User: The target is a bacterial HPF/RaiA family ribosome-associated protein.

Target sequence: MQSPLQVDFHGLDPSPAVSYRIERGISHLEKLFPRIIDARVVVEKSHRHQRKGMPYRVRIELNVPGERLVVGREPGLDPAHADVYVAIRDAFAAMERILQDYSRKMRGKVKAHASPVAVGEIARLFPYEGYGFLLTDDQREVYFDANAVLNGNFDHLEVGVRVKFCEELGEKGPQASTVYA

Starting binder sequence: GPVISREQFDEVLDSLGLDSSKASNVELPLDEDPDDPVLARFEYDGKTYYLLRHDGFYVLIRADN

In silico complex, binder last:
């Protein structure tokens, strides 16, 4: 099983060795939690306050059915995170703990019912009007507003792209409450 | 005062990939419940988010519905 993975580097050159370690980390999480929809990992070296030896920071973003989980390092110095591989290890350990125990507890406190996740293809886009339609494999059209597209990515969508989404019944019929782009 | 300031909340959201100017209905709990790790509850792009802290990491949970 393979979920889509995006690896971004901010403030440093992309590294195949670092990307490979991150891919292994995601594969490990997928084995433990098969319901991961997709993942994005950002590796950065901050430039806000220029200092020698600034630590690396790793952010892990996972979409799972009904929720999105983001783990990121607190601002501040951690000498161990001058080693990017230590920063990666620690971020993945934190995400694993959240997936196992803490996320279940917090879902119980904050969750209504998880919505089913479906797959559809972008069939029509109306960029000026700020909406579009998905076409499901069973040939249903599902409306979505630009605001349903995560991370403001509506402007990056193209007709023919396959996306995952959460469906709900709206006032005028089925619509997507969340589009994972 | 609250466990994190509004300024800290804005900085944390930015570090987690969100635009803090788009957060609304922001609730910043006071440091009164050590058994409840929620640092903030807010609305963002029509969804409810919870911000937590765990072992030197911030955790953001978005409920999709």
């Amino acid at each position: 099983m393979q979920s889509p993975l995006q690896v971004d580097f901010h403030g440093l050159d992309p590294s195949p060795a670092v990307s490979y370690r991150i891919e292994r980390g995601i594969s490990h999480l997928e084995k433990l939690f098969p319901r991961i929809i997709d993942a994005r990992v950002v590796v950065e070296k901050s430039h806000r306050h220029q200092r020698k030896g600034m630590p690396y920071r790793v952010r892990i973003e996972l979409n799972v059915p009904g929720e999105r989980l983001v783990v990121g390092r607190e601002p501040g110095l951690d000498p161990a995170h001058a080693d990017v591989y230590v920063a990666i290890r620690d971020a993945f350990a934190a995400m694993e703990r959240i997936l196992q125990d803490y996320s279940r507890k917090m879902r119980g406190k904050v969750k209504a019912h998880a919505s089913p996740v479906a797959v559809g293809e972008i069939a029509r886009l109306f960029p000026y009007e700020g909406y579009g339609f998905l076409l499901t494999d069973d040939q249903r059209e599902v409306y979505f507003d630009a605001n349903a597209v995560l991370n403001g990515n509506f402007d990056h969508l193209e007709v023919g792209v396959r996306v995952k989404f959460c469906e709900e019944l709206g006032e005028k019929g089925p619509q997507a409450s969340t589009v994972y782009a | 005062g609250p466990v994190i300031s509004r300024e800290q909340f804005d900085e944390v959201l930015d570090s987690l990939g969100l635009d803090s100017s788009k957060a609304s209905n922001v609730e910043l709990p006071l440091d009164e419940d050590p058994d409840d790790p929620v640092l903030a509850r807010f609305e963002y792009d029509g969804k409810t988010y919870y911000l937590l802290r765990h072992d030197g990491f911030y955790v953001l949970i978005r409920a999709d519905n």

Model: Every structure and outcome here is predicted, and none rests on binding measurements.

User: How do Asp14Asn, Ser15Thr and Leu60Met together alter the interaction? Binder Asp14 has no steady contact, Ser15 hydrogen-bonds to target Arg59 through a backbone group, and Leu60 rests against target Val70 while pairing with its backbone.

Model: The predicted interaction is diminished, so the starting binder remains the baseline. The design has no reliable pose, and the loss cannot be assigned to any one swap.

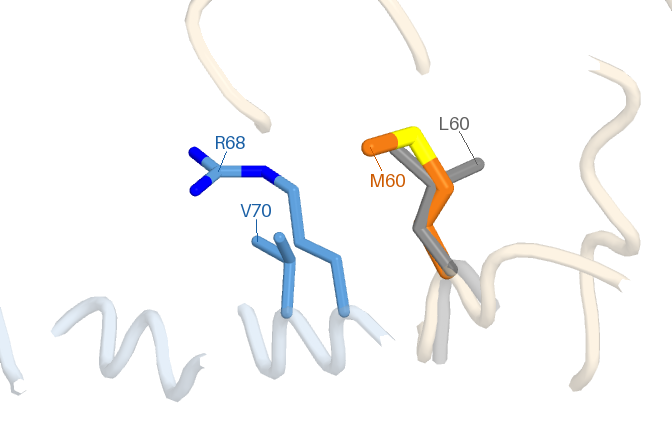
Leu60Met near target Arg68 and Val70, with the old side chain gray, the new one orange and target residues blue. Here and below, any dashes link polar atoms that lie close in one sampled model; the text follows the consensus of the predictions, so the two can differ.

User: Could Phe57Leu give a tighter hold? Binder Phe57 lies against target Val71, Gly72 and Arg73 on a strand, and Asp90, Ala91 and Ala94 on a helix.

Model: No, a looser hold is predicted, with no dependable placement on the target. Leucine is still hydrophobic, but probably lacks the broad, flat surface needed to span strand and helix.

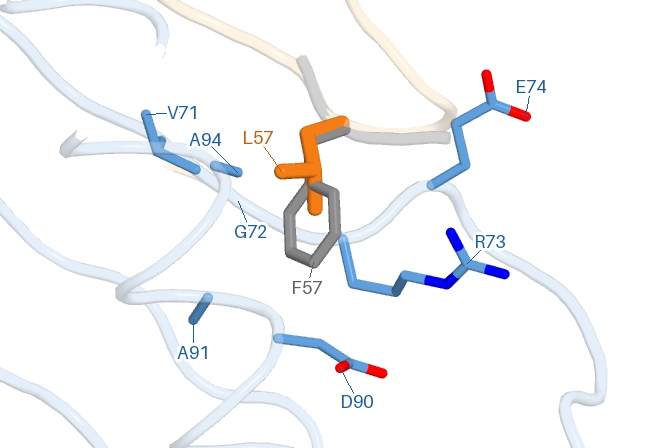
Phe57Leu laid onto the baseline pose, near target Val71, Gly72, Arg73, Asp90, Ala91 and Ala94.

User: Is Leu16Tyr expected to keep, gain or lose binding? Leu16, on the binder's first helix, nestles against target Val70 and Gly72.

Model: It is expected to lose a great deal, and its position on the target becomes uncertain. Tyrosine's ring and hydroxyl may fit poorly where a compact hydrophobic side chain meets the target's strand.

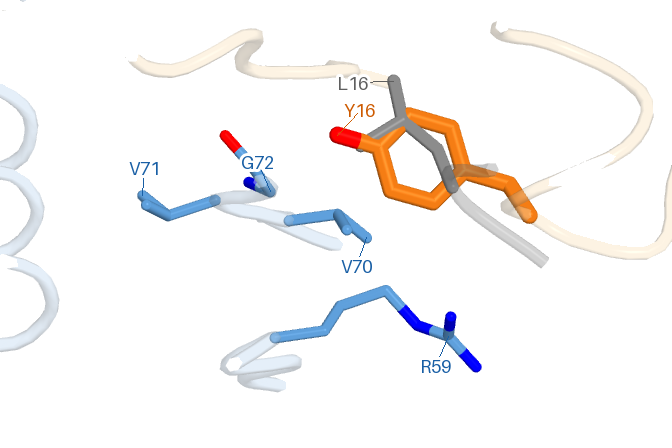
Leu16Tyr near target Arg59, Val70, Val71 and Gly72.

User: Describe the change in predicted affinity from Asp45Glu, Ile61Leu and Arg62Met. Binder Asp45 has no lasting contact, and Ile61 touches target Glu67 and Leu69. Binder Arg62 pairs backbones with target Arg68, lying against that like-charged residue and Leu150.

Model: Predicted affinity falls, and no convincing complex emerges. The two swaps on the binding strand are the likelier causes, though this design cannot separate them.

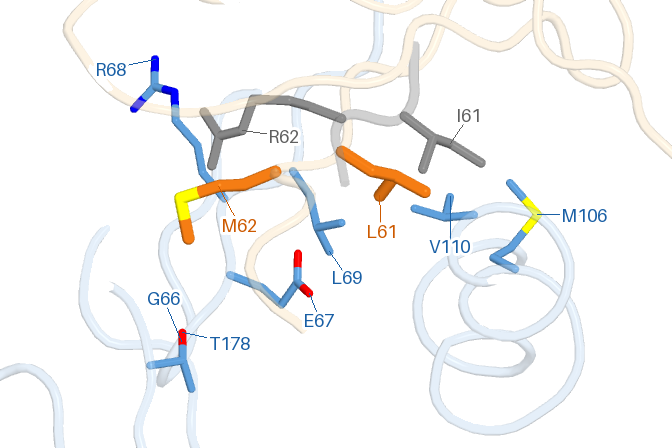
Arg62Met and Ile61Leu near target Glu67, Arg68 and Leu69.

User: Could Tyr50Asn, Arg62Tyr and Ala63Gln cost the binder some grip? Its Tyr50 touches target Val110, Arg62 lies along target Arg68 and Leu150, and Ala63 only grazes target Gly66.

Model: Yes, the predicted grip loosens, leaving no trustworthy pose. Losing the tyrosine's packing or the arginine's contacts could matter, but no swap can be singled out.

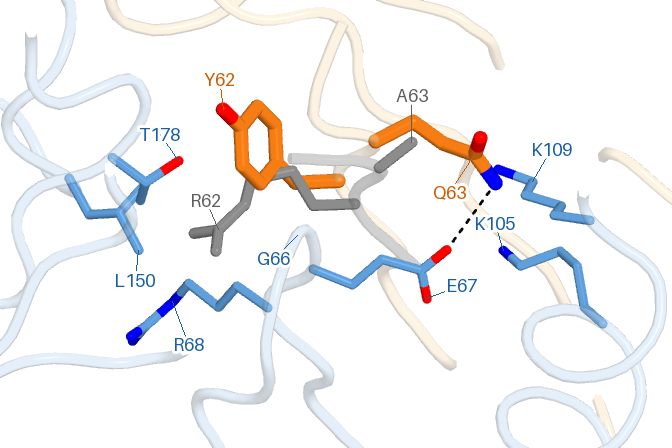
Arg62Tyr and Ala63Gln near target Gly66, Glu67, Arg68 and Leu150.

User: Would Gly17Lys, Asp36His and Phe57Ile make a stronger or weaker candidate? Binder Gly17 and Asp36 just brush target Arg59 and Lys109, respectively, while Phe57 spans the target's strand and helix.

Model: Much weaker, the prediction suggests, with no clear docking position. Removing the ring is a plausible cause, given Phe57Leu, although the two loop swaps may contribute.

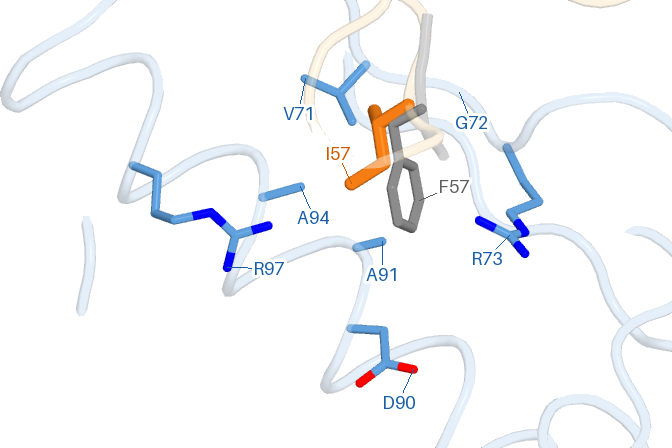
Phe57Ile laid onto the baseline pose, near target Gly72, Arg73, Asp90, Ala91 and Ala94.

User: How does Leu60Met alone alter the interaction? Binder Leu60 meets target Val70 with both side chain and backbone.

Model: The predicted interaction is greatly diminished, and the pose is unreliable. Methionine can make the same backbone bonds, so leucine's branched shape may matter for packing or for steadying the binder's strand. The contacts do not explain why this fares worse than the earlier triple swap containing it.

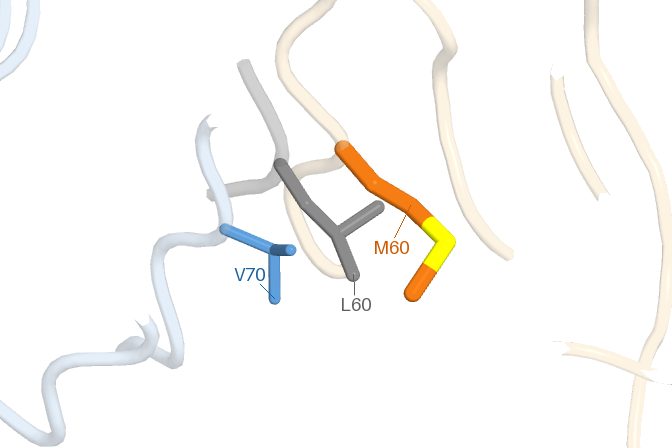
Leu60Met beside target Val70.

User: Could Phe57Asp tighten the hold? The binder's ring sits by target Arg73, Asp90, Ala91 and Ala94, among others.

Model: No, the modelled hold is looser, without a credible pose. Aspartate probably leaves the ring's space unfilled, and would bring a negative charge toward target Asp90.

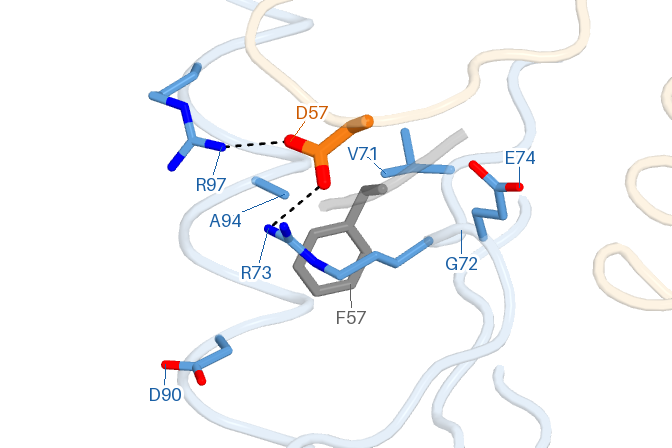
Phe57Asp near target Gly72, Arg73, Asp90, Ala94 and Arg97.

User: With Lys47Arg, Leu52Phe and Ile61Pro, is binding kept, gained or lost? Binder Lys47 skims target Ser177 and Thr178, Leu52 touches target Met106, and Ile61 rests on target Glu67 and Leu69.

Model: A large loss is predicted, and the binder finds no definite position. Proline lacks a backbone amide hydrogen and tends to distort strands, making it a suspect, but it is not tested alone.

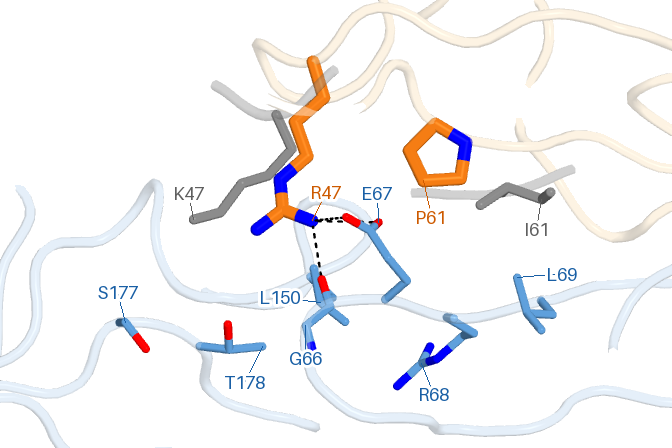
Ile61Pro and Lys47Arg near target Glu67, Leu69, Ser177 and Thr178.

User: What happens to predicted affinity with Asn65Gly? Asn65, the binder's last residue, makes only glancing contact with target Gly66 and Ser115.

Model: Predicted affinity holds about steady, and the swap is not carried forward. The glycine still grazes target Gly66, and binder Asp64 gains a backbone hydrogen bond to target Thr178. The terminal side chain seems to contribute little.

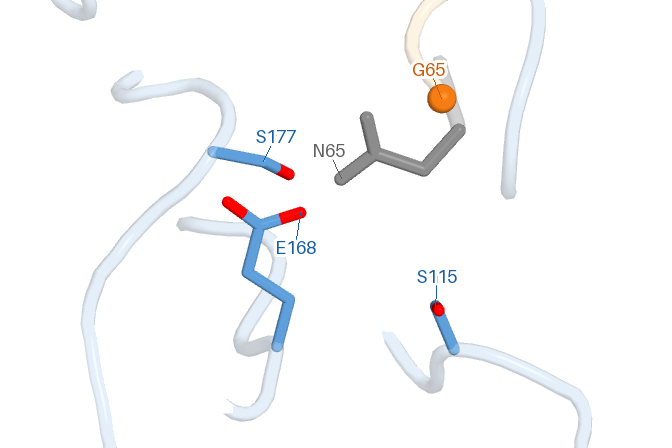
Asn65Gly near target Ser115, Glu168 and Ser177.

User: Could Leu60Ser cost some grip? It replaces the binder leucine lying on target Val70.

Model: Yes, the predicted grip loosens sharply, and no pose is well supported. Serine is small and polar, and methionine also loses here, so the position seems to need leucine's shape as well as its hydrophobicity.

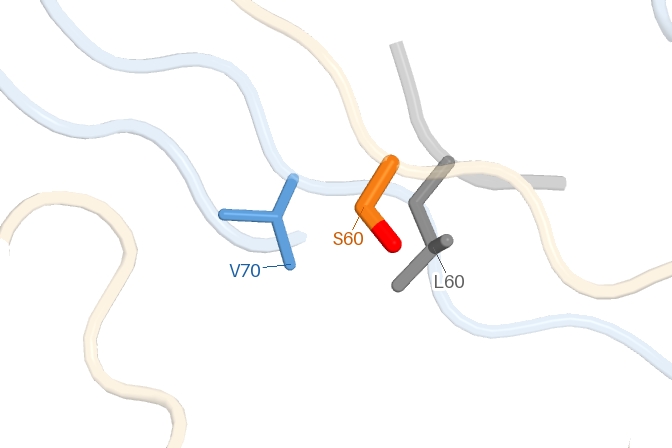
Leu60Ser beside target Val70.

User: Would Ala63Lys be a stronger or weaker candidate? Binder Ala63 hardly reaches target Gly66.

Model: Much stronger, by prediction, and it becomes the baseline. Binder Lys63 lies against target Glu67 and forms a salt bridge with it, while binder Ile61 gains packing on target Tyr102. The binder loses the Ser15 and Gly56 hydrogen bonds to target Arg59 and Arg73, and Arg53's packing on target Glu74. A long, positive side chain reaching an acid that alanine could not probably outweighs those losses.

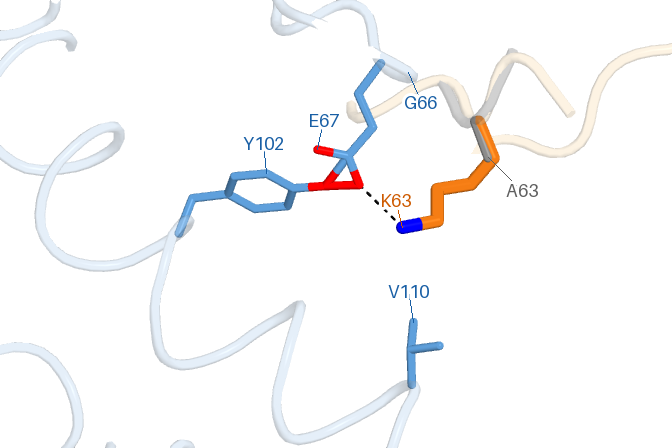
Ala63Lys, with the old binder laid onto the new pose, near target Gly66, Glu67, Tyr102 and Val110.

User: How do Leu16Ala, Phe57Gln and Asp64Asn alter the interaction? Binder Leu16 touches target Val70 and Gly72 and has a backbone hydrogen bond to Arg59. Binder Phe57 still spans strand and helix, and Asp64 packs and hydrogen-bonds with target Gly66 and Glu67.

Model: The predicted interaction is greatly diminished, with no believable pose. Stripping hydrophobic surface from the binder while neutralizing its aspartate could hurt in several ways, which cannot be told apart here.

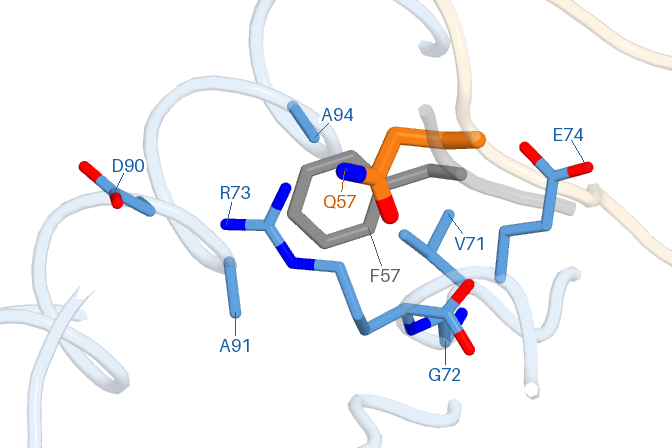
Phe57Gln laid onto the baseline pose, near target Val71, Gly72, Arg73, Asp90, Ala91 and Ala94.

User: Could Asp64Gln give a tighter hold? Binder Asp64 pairs backbones with target Gly66, touches Gly66 and Glu67, and hydrogen-bonds to Glu67's backbone.

Model: No, a far looser hold is predicted. Glutamine keeps the Gly66 contacts but loses both the packing and the hydrogen bond with Glu67. The short, charged aspartate seems better shaped to meet this turn in the target.

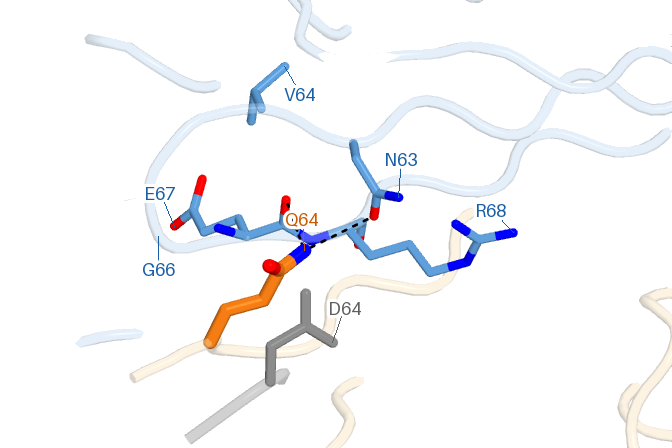
Asp64Gln near target Asn63, Val64, Gly66, Glu67 and Arg68.

User: Is His54Arg expected to keep, gain or lose binding? Binder His54 leans on target Arg97 and Ile98 in the helix.

Model: It is expected to gain binding, and joins Ala63Lys in the baseline. Arg54 itself only brushes target Ile98 and Asp101, but the pose shifts. Binder Arg53 and Ile61 now pack on target Glu74 and Glu67, and binder Arg62 hydrogen-bonds to target Asn63. Binder Phe57 and Ile61 lose touch with target Val71 and Tyr102, respectively. The gain may come from this reseating, perhaps helped by attraction to Asp101.

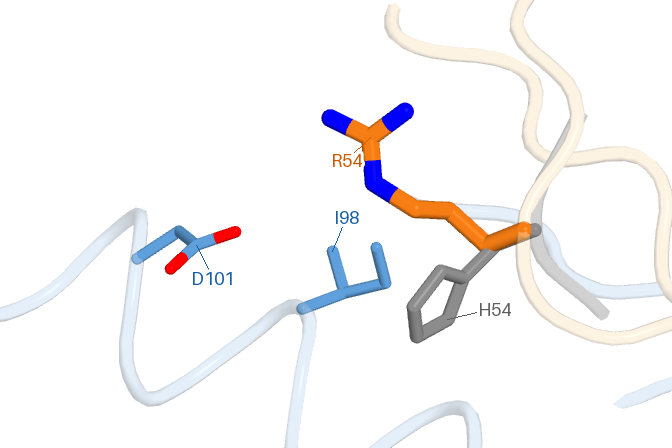
His54Arg, with the old binder laid onto the new pose, near target Ile98 and Asp101.

User: Describe the change in predicted affinity from Arg62Met alone. Binder Arg62 hydrogen-bonds to target Asn63, touches Leu150, and lies along Arg68, pairing backbones with it.

Model: Predicted affinity falls steeply. Methionine keeps the pairing and packing with Arg68 but loses Asn63 and Leu150. Binder Asp64 also loses its packing on target Glu67 and its contacts with Thr178. Arginine's reach and hydrogen bonding apparently anchor this end of the strand, outweighing any repulsion from Arg68.

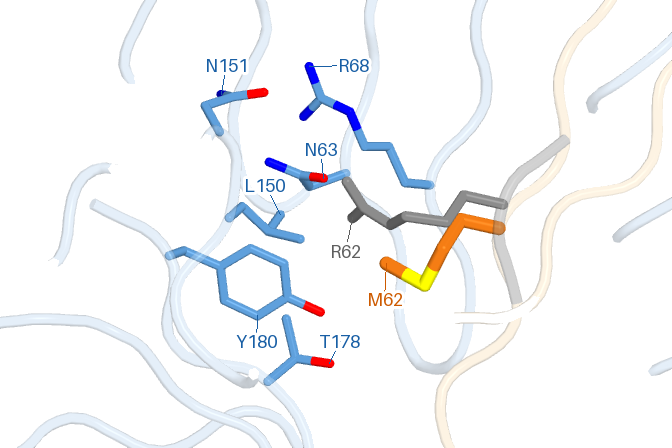
Arg62Met near target Asn63, Arg68, Leu150 and Thr178.

User: Could Asp14Glu, Pro37Gly and Leu52Lys cost some grip? None of these binder residues steadily contacts the target in the baseline.

Model: No, the predicted grip tightens, and all three are carried forward. The new residues make no steady contact either. Binder Arg54 and Lys63 come near the like charges of target Arg97 and Lys109, while binder Val59 and Leu60 stop packing on target Val71 and Val70. These contacts do not explain the gain, and no single swap can take the credit.

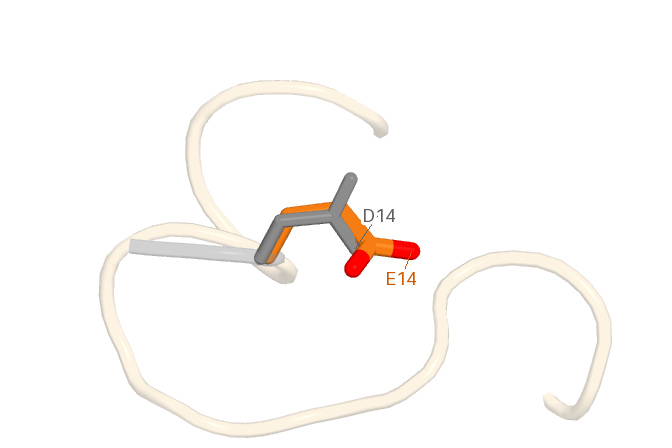
Asp14Glu, with no target residue close enough to be drawn.

User: Which design is best overall?

Model: The one combining Asp14Glu, Pro37Gly, Leu52Lys, His54Arg and Ala63Lys. It is predicted to bind far better than the starting binder, with a confidently modelled interface.

Final binder sequence: GPVISREQFDEVLESLGLDSSKASNVELPLDEDPDDGVLARFEYDGKTYYLKRRDGFYVLIRKDN

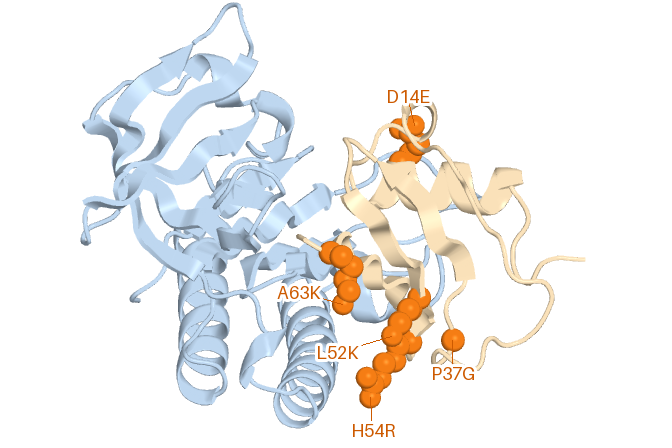
The final complex, with the target pale blue, the binder pale orange and side chains that differ from the start as orange spheres.

User: What does this target want from a binder?

Model: The predictions favor a strand running from binder Gly56 to Asp64, paired backbone to backbone with the target from Glu74 to Gly66. On the binder, they favor Phe57's aromatic ring between the target's strand and helix, Leu16 against target Val70, and leucine at position 60, even though its packing fades in the final design. Binder Val59 and Ile61 add hydrophobic contact with target Ile98 and Leu69.

Toward the strand's end, the binder does best with a long, hydrogen-bonding Arg62 reaching target Asn63, a positive Lys63 meeting target Glu67, and a short, acidic Asp64 at the target's turn. At the other end, the final model has binder Arg53, Arg54 and Asp55 forming salt bridges with target Glu74, Asp101 and Arg97, respectively.

The predictions argue against replacing the binder's ring at 57 with a smaller or charged side chain, and against tyrosine at 16, methionine or serine at 60, glutamine at 64 and probably proline within the strand. They also favor keeping Arg62, despite the like charge beside it.